# A nanobody against elongation factor 1-beta

An arginine reaches out from a strand of our target, right beside an isoleucine, setting a positive charge next to a greasy patch. The protein is elongation factor 1-beta from the TACK group of archaea, and our binder is a nanobody. Every structure and binding change we discuss comes from computation, with nothing measured at the bench.

Target sequence: MSKVLIRIRILPTETSVDLKELASRISTALKGIADVIRTVEEPIAFGLSALIVDLVMDEREGGTYDIEQTLSSVDGIGELDIVRVSLLSGA

Starting nanobody: EVQLVESGGGQVETGGSLRLSCQASGSLLDIEFMAWFRQRPGKEREFVATIYNDPPQITYGSSVKGRFTISRDNAKSTVYLQMNSLKPEDTAVYYCYAFKGDSDSWGQGTQVTVSS

Structure prediction before any mutation:
Amino acid sequence: MSKVLIRIRILPTETSVDLKELASRISTALKGIADVIRTVEEPIAFGLSALIVDLVMDEREGGTYDIEQTLSSVDGIGELDIVRVSLLSGA
Amino acid sequence: EVQLVESGGGQVETGGSLRLSCQASGSLLDIEFMAWFRQRPGKEREFVATIYNDPPQITYGSSVKGRFTISRDNAKSTVYLQMNSLKPEDTAVYYCYAFKGDSDSWGQGTQVTVSS
């Protein structure tokens, strides 16, 4: 089964959102669906950072939709953009 | 294309340790990230650990966090996976993986067997 790398960019609802806690909630919500392999805070403006999340999942129809639907219930996510989708060659 | 050669697999008793190595062709500085995945018997491949180049970041799968350590030696173009406190459920084929630009590479895999 081939894997895909998905990079998402998340803007928190407010500057007061703890991005480390947000990253933890995201990883928990995606358990069983995708592996979170990286989280990086990217400064945007004074006091506001985006959360860049790289995740890996099995290639399947509707996979990015499943990610979006799963994360729609996570508190603190204001905006979510799929920035990159790369097919990883399978072993 | 990055060539990857794994070594260090074998059989060990529960509670033991092993160190896997993955030697890459070329410089690790040109590789966005390297990772270890594993495939347990009858299961899909699963994430074990990653090491990103820039910014530097290391991440572990929840089942191995605290027991496994990923590291790299840029001079030897090698990534390591130190596996401590091994359990029978760690028995798997371990694959090294490298992502560079829009392409990727997998190693051949190395078998780790943890006996009870």
């Amino acid at each position: 089964m081939s894997k895909v790398l998905i990079r998402i960019r998340i803007l928190p609802t407010e500057t007061s959102v703890d991005l480390k806690e947000l990253a933890s909630r995201i990883s928990t919500a995606l358990k069983g669906i995708a592996d979170v392999i990286r989280t990086v805070e990217e400064p945007i403006a004074f006091g506001l950072s985006a959360l860049i999340v790289d995740l890996v999942m099995d290639e399947r129809e509707g996979g990015t939709y499943d990610i979006e639907q799963t994360l729609s219930s996570v508190d603190g996510i204001g905006e979510l953009d799929i920035v990159r989708v790369s097919l990883l060659s399978g072993a | 294309e990055v060539q990857l050669v794994e070594s260090g697999g074998g059989q060990v008793e529960t509670g033991g340790s092993l160190r896997l190595s993955c030697q890459a062709s070329g410089s690790l500085l040109d590789i966005e990230f390297m990772a270890w995945f594993r495939q347990r018997p009858g299961k899909e491949r699963e994430f074990v650990a990653t090491i990103y180049n820039d910014p530097p970041q290391i991440t572990y799968g929840s089942s191995v966090k605290g027991r496994f350590t990923i590291s790299r030696d840029n001079a030897k173009s090698t990534v390591y996976l130190q596996m401590n406190s091994l359990k029978p459920e760690d028995t798997a084929v371990y694959y090294c993986y490298a992502f560079k630009g829009d392409s990727d590479s997998w190693g051949q895999g190395t078998q780790v067997t943890v006996s009870s």

Numbering runs sequentially along each chain, without an antibody scheme. A script chooses the substitutions, always in the binder, and each mutant is compared with its parent, the best design so far.

## 1. F33R, Y52L, P55N

We begin in CDR1 and CDR2. Phe33 rests on the target's Leu5 and Ile37, Tyr52 lies against its Ile37 and Arg38 and hydrogen-bonds to its Asp54, and Pro55 meets its Arg38 and Val40.

Computationally, this mutant binds far less favorably than the parent. No reliable pose emerges. One plausible problem is placing arginine on a hydrophobic patch near the target's own arginines.

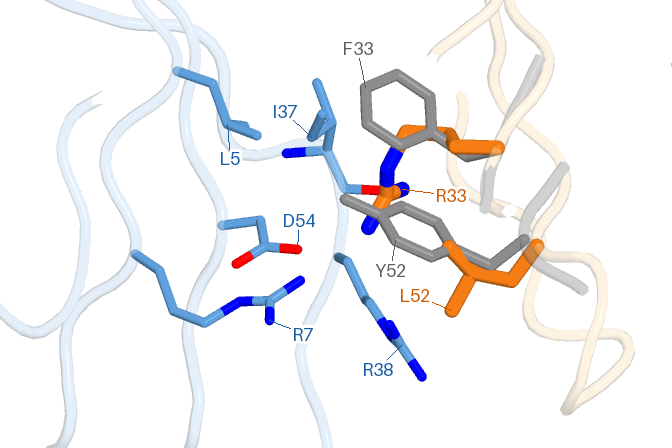
F33R and Y52L, overlaid on the parent's pose near target Leu5, Ile37 and Arg38, with old side chains gray, new ones orange and target residues blue. Dashes in these pictures mark polar contacts in a single prediction; the text goes by what most predictions agree on, which may be fewer bonds.

## 2. T50P, Y52H, F99L

Besides Tyr52, we change Thr50, which hydrogen-bonds to the backbone of target Ile37, and CDR3's Phe99, which covers target Leu5, Arg84 and Ser86.

These substitutions likely disfavor complex formation strongly. The binder's placement becomes uncertain. Proline cannot supply threonine's hydroxyl, and leucine offers less surface than phenylalanine, so either may contribute.

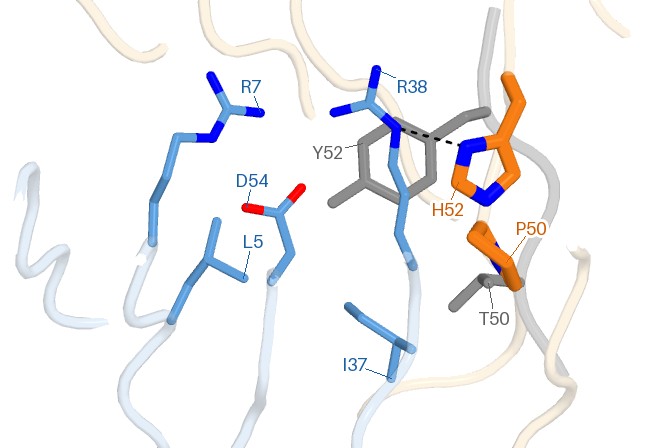
Y52H and T50P near target Ile37, Arg38 and Asp54.

## 3. Y52P, Y97A, G101L

Tyr52 changes again, along with Tyr97, which leans on target Leu88, and Gly101, whose backbone bonds to target Arg84.

Predicted affinity hardly moves, and we keep the parent. Pro52 and Ala97 make no lasting contact, while Leu101 retains the backbone bond. Neither tyrosine appears essential, although a new salt bridge from binder Glu44 to target Lys3 may compensate.

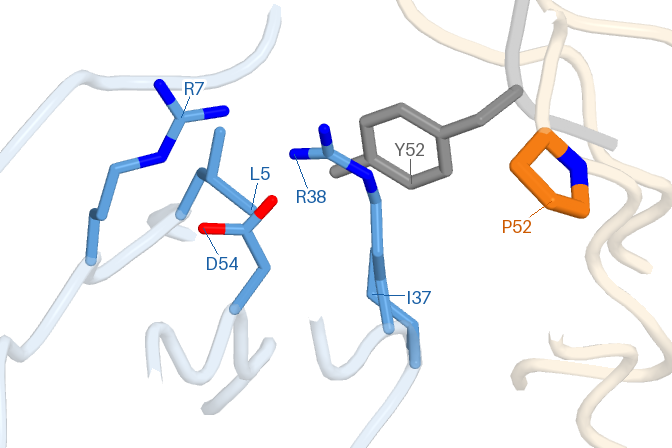
Y52P near target Ile37, Arg38 and Asp54.

## 4. M34I, Y52D, Q57W

Met34 has no steady target contact. Tyr52 and Gln57 both lie against target Arg38, and Gln57 also bonds to the backbone of target Thr39.

This mutant is probably a stronger binder, and it becomes the parent. Asp52 forms a salt bridge with Arg38, Trp57 spreads over target Val40 and Glu41, and Ile34 stays uninvolved. The binder's Glu32 switches from target Arg84 to Arg38, and its Phe33 from Leu5 to Arg38. Surrounding that arginine with acids and a ring plausibly helps, though no single substitution can take the credit.

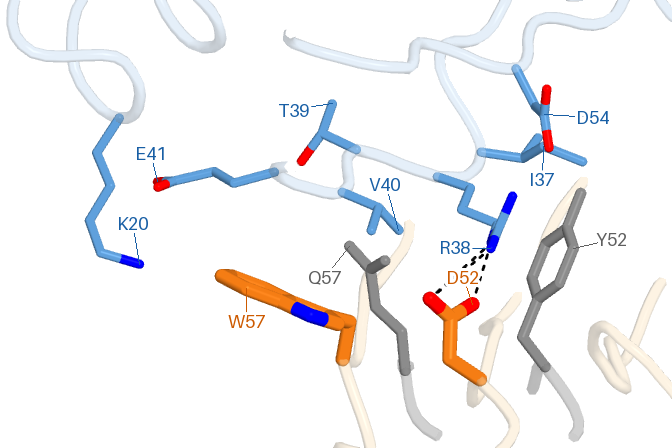
Y52D and Q57W near target Arg38, Val40 and Glu41.

## 5. F33P, F99T, G101N

Phe33 now covers target Ile37 and Arg38, Phe99 covers Leu5 and Arg84, and Gly101 only grazes Arg84.

The predicted comparison puts this mutant far behind its parent. It finds no dependable pose, perhaps because two aromatic rings leave the interface at once.

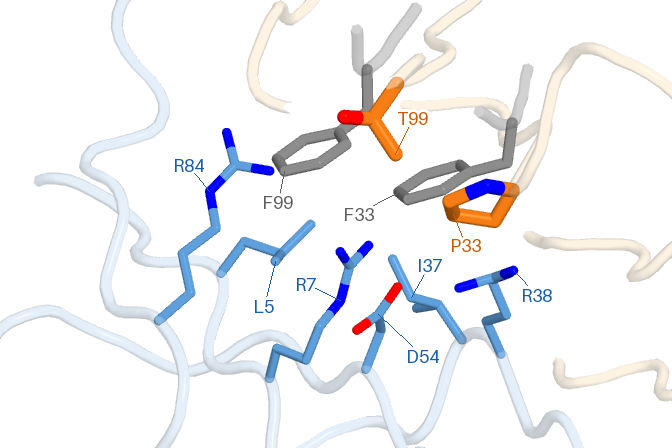
F33P and F99T near target Leu5, Ile37, Arg38 and Arg84.

## 6. F33Y, D102E, D104T

Phe33, on target Ile37 and Arg38, gains a hydroxyl. In CDR3, Asp102 pairs with target Arg84, and Asp104 bonds to both the side chain and backbone of target Ser89.

Per the model, binding moves downward. Tyr33 adds a hydrogen bond to target Asp54, but Glu102 trades the salt bridge for a backbone bond and Thr104 loses contact. Binder Trp106 also releases Ser89. The losses seem to outweigh the gain.

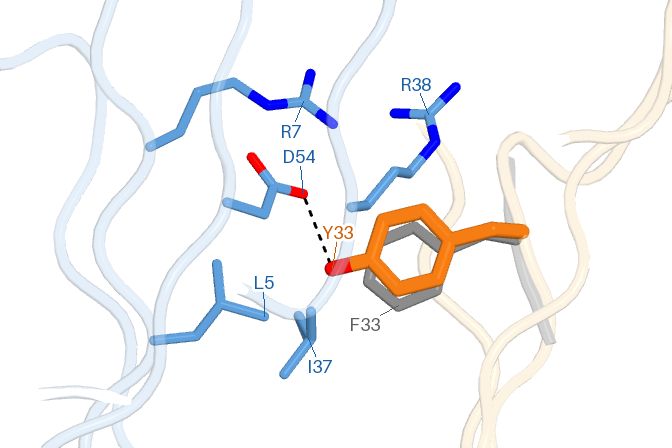
F33Y near target Ile37, Arg38 and Asp54.

## 7. D52Y, F99L

Asp52, paired with target Arg38, reverts to tyrosine, while Phe99, on target Leu5 and Arg84, shrinks.

In the calculation, this mutant compares very poorly with the parent. No trustworthy pose remains. Losing both a charge pair and hydrophobic coverage could explain that.

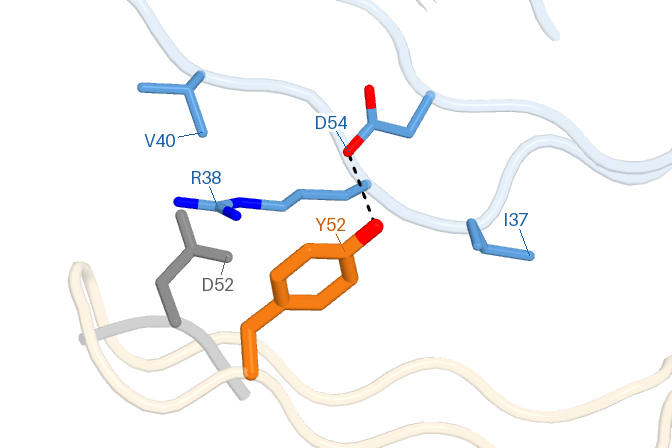
D52Y near target Ile37 and Arg38.

## 8. D54S, Y97F, F99W

The binder's own Asp54 has no steady contact in this parent. Tyr97 touches target Leu88, and Phe99 touches Leu5 and Arg84.

Together these substitutions likely favor complex formation, so we carry them forward. Ser54 remains free, Phe97 keeps Leu88, and Trp99 spans target Leu5, Ser86 and Leu88. The larger ring probably suits this patch by covering both leucines.

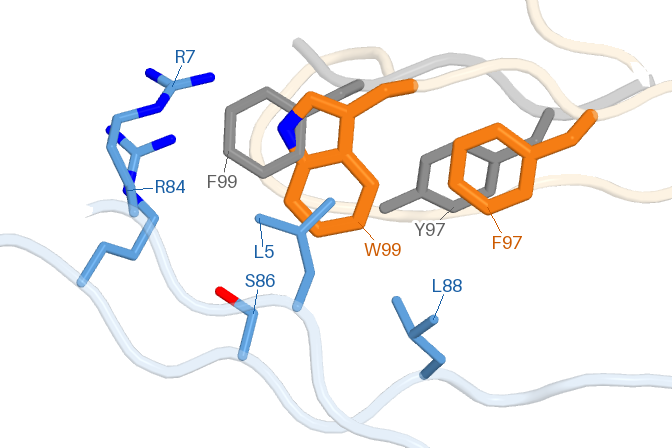
F99W and Y97F near target Leu5, Ser86 and Leu88.

## 9. W99D, D102N

Now we replace that tryptophan over the target's leucines, together with Asp102, which at this point just brushes target Arg84.

Modelled affinity drops sharply. Asp99 gains a salt bridge to Arg84, and Asn102 makes no steady contact. An extra charge pair apparently cannot repay uncovering the leucines.

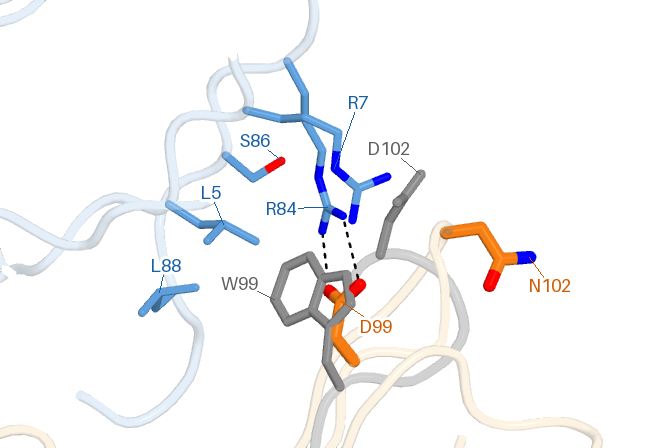
W99D and D102N near target Leu5, Arg84 and Leu88.

## 10. W99F, D102E, D104M

Again we change Trp99, on the leucine patch, and Asp102, at the fringe of target Arg84. Joining them is Asp104, which touches target Leu88 and bonds to Ser89.

This mutant is probably a much weaker binder. Phe99 returns to Leu5 and Arg84, Glu102 stays marginal, and Met104 rests on Ser86 and Leu88 without hydrogen bonds. The smaller ring and the missing polar anchor may both matter.

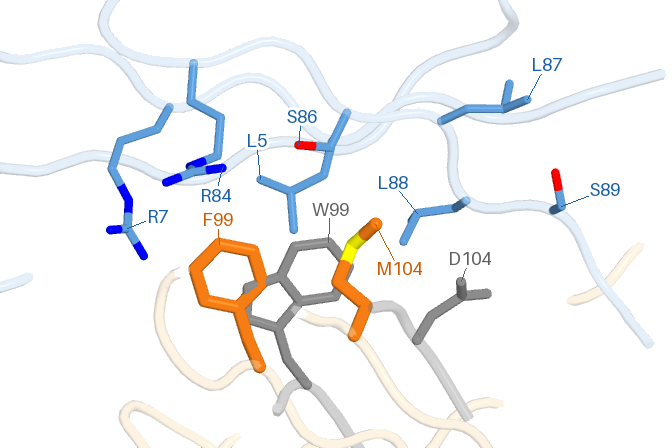
W99F and D104M near target Leu5, Ser86, Leu88 and Ser89.

## 11. L29S, G101N

Neither Leu29 in CDR1 nor Gly101 in CDR3 holds a steady contact with the target.

The prediction places this mutant ahead, making it our new parent. Ser29 and Asn101 make no steady contacts either, so the contacts do not explain the gain. An effect on loop shape is conceivable.

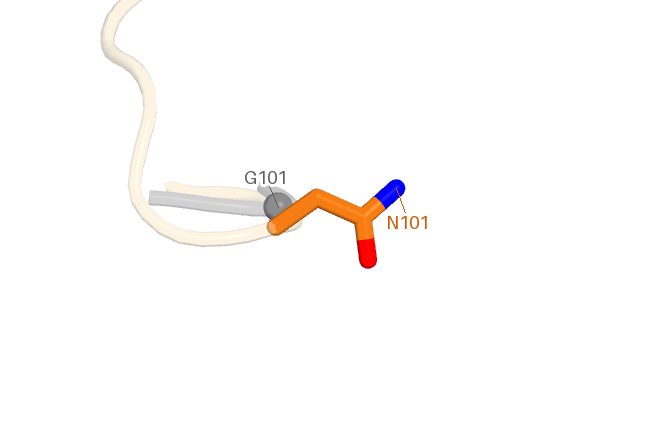
G101N, with no target residue close enough to draw.

## 12. T50A, D102S

In this parent, Thr50 bonds to the backbone of target Ile37 and touches Arg38, while Asp102 forms a salt bridge with target Arg84.

According to the model, binding falls steeply. The complex has no convincing pose, possibly because a polar anchor disappears from each of two loops.

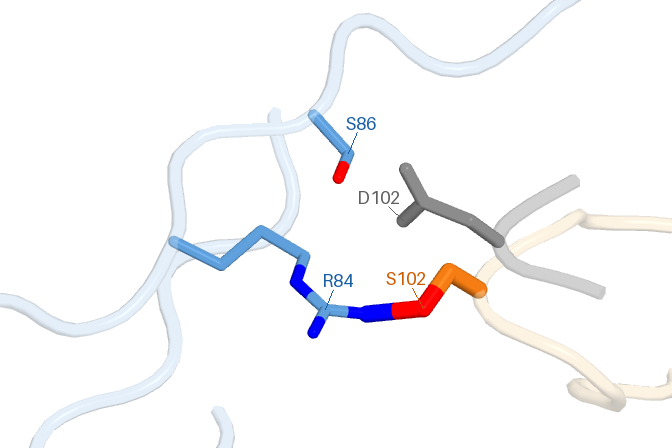
D102S near target Arg84 and Ser86.

## 13. E32D, F33W, D104L

Glu32 bridges target Arg7 and Arg38, Phe33 covers Ile37 and Arg38, and Asp104 bonds to Ser89 and Gly90.

Computed binding is far less favorable than the parent's, with no settled pose. The shorter acid may not reach both arginines, tryptophan may crowd its site, and leucine's side chain cannot hydrogen-bond.

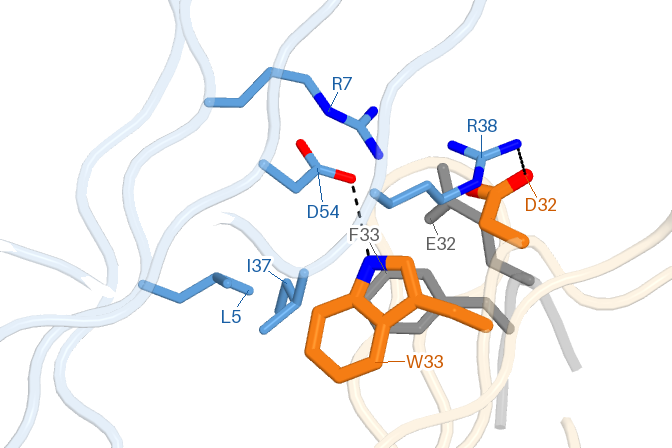
F33W and E32D near target Arg7, Ile37 and Arg38.

## 14. F33M, D52G, D102N

Phe33 and Asp52 both engage target Arg38, and Asp102 pairs with target Arg84.

This combination likely works strongly against complex formation. The pose is unresolved. Removing two acids that face arginines is a reasonable suspect, as is losing the ring.

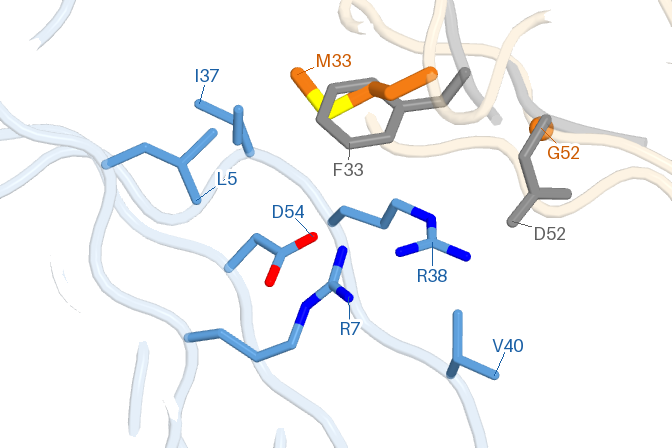
F33M and D52G, overlaid on the parent's pose near target Ile37 and Arg38.

## 15. F33W, T50N, D102Y

Phe33 and Thr50 share target Ile37 and Arg38, while Asp102 holds target Arg84.

Expected affinity moves far downward, and no firm pose appears. Larger residues may fit poorly against this strand, and tyrosine offers Arg84 no negative charge.

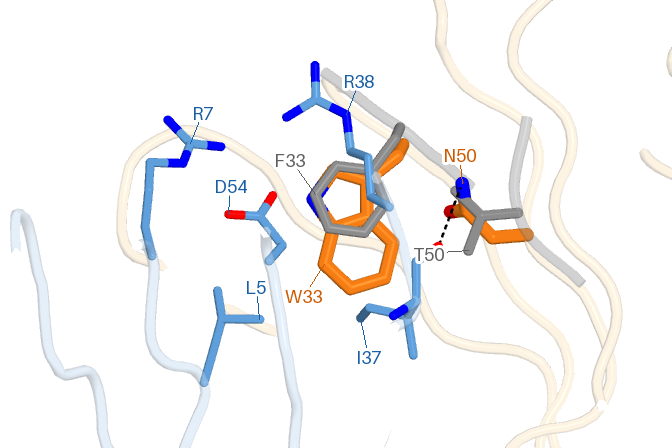
F33W and T50N near target Ile37 and Arg38.

## 16. D52Y, T59W, D102N

Asp52 and Asp102 pair with target Arg38 and Arg84, respectively, and Thr59 sits against target Ile37.

The mutant probably binds much more weakly than its parent. We have no credible pose to inspect, but both acids are gone and tryptophan may be too bulky beside Ile37.

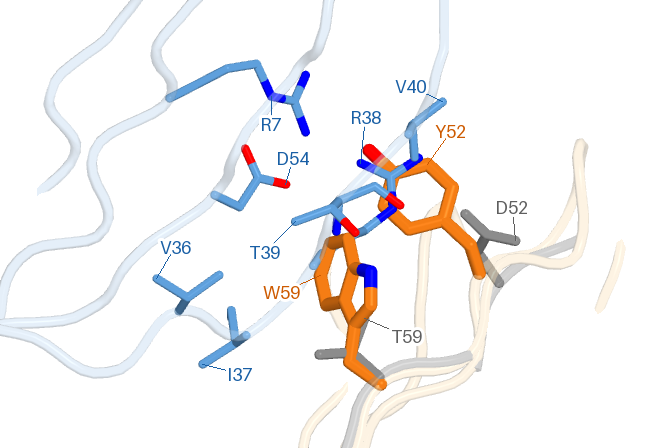
T59W and D52Y, overlaid on the parent's pose near target Ile37 and Arg38.

## 17. D52I, T59K, D102E

We revisit those positions, which face target Arg38, Ile37 and Arg84, in that order.

Once more the predicted result is far worse, and the binder's position is unclear. Removing an acid and adding lysine near Arg38 plausibly spoils the charge match, even with an acid retained at 102.

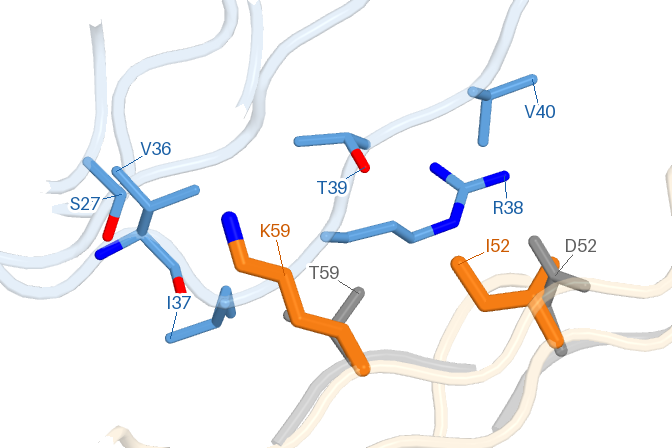
T59K and D52I, overlaid on the parent's pose near target Ile37 and Arg38.

## 18. T50Y, D104S

Thr50 bonds to the backbone of target Ile37, and Asp104 to target Ser89 and Gly90.

Modelled binding declines heavily, leaving no reliable pose. Tyrosine may be too large to sit against the strand, and serine too short to replace aspartate's bonds.

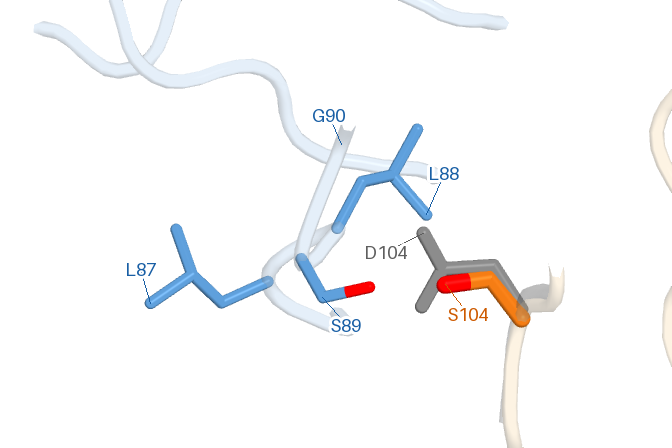
D104S, overlaid on the parent's pose near target Leu88, Ser89 and Gly90.

## What this target wants

Our best design is mutant 11, which carries L29S, M34I, Y52D, D54S, Q57W, Y97F, F99W and G101N. It is predicted to bind far better than the start, with a confidently modelled interface.

Final nanobody: EVQLVESGGGQVETGGSLRLSCQASGSLSDIEFIAWFRQRPGKEREFVATIDNSPPWITYGSSVKGRFTISRDNAKSTVYLQMNSLKPEDTAVYYCFAWKNDSDSWGQGTQVTVSS

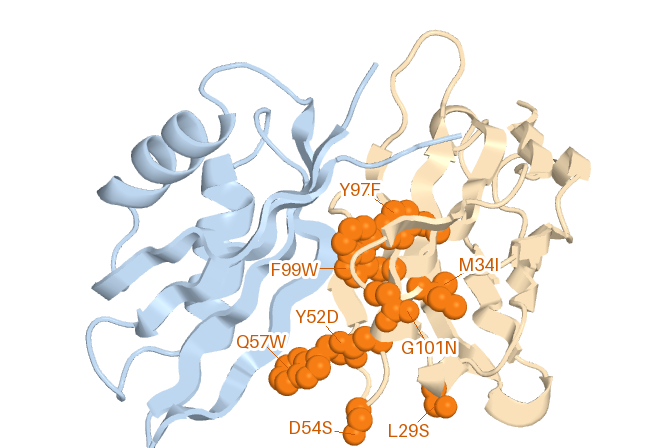
The final complex, with the target pale blue, the binder pale orange and side chains that differ from the start as orange spheres.

Because substitutions always come in groups, our advice for each position is an inference. The predictions favor acids facing the target's arginines: binder Glu32 for Arg7 and Arg38, Asp52 for Arg38, and Asp102 for Arg84.

They favor aromatic rings on the hydrophobic patches: binder Phe33, Phe37 and Phe47 around target Ile37, Trp57 on Val40, and Phe97 and Trp99 on Leu88, with Trp99 also reaching Leu5. They also favor compact polar residues along the target's backbone: binder Thr50 and Thr59 beside Ile37, and Asp104 bonding to Ser89 and Gly90.

The predictions argue against positive charge near Arg38, bulk at binder positions 50 and 59, and a small or charged residue at 99. Above all, be wary of replacing the binder's Phe33, Thr50, Asp102 or Asp104, since every mutant that does so is predicted to bind less well.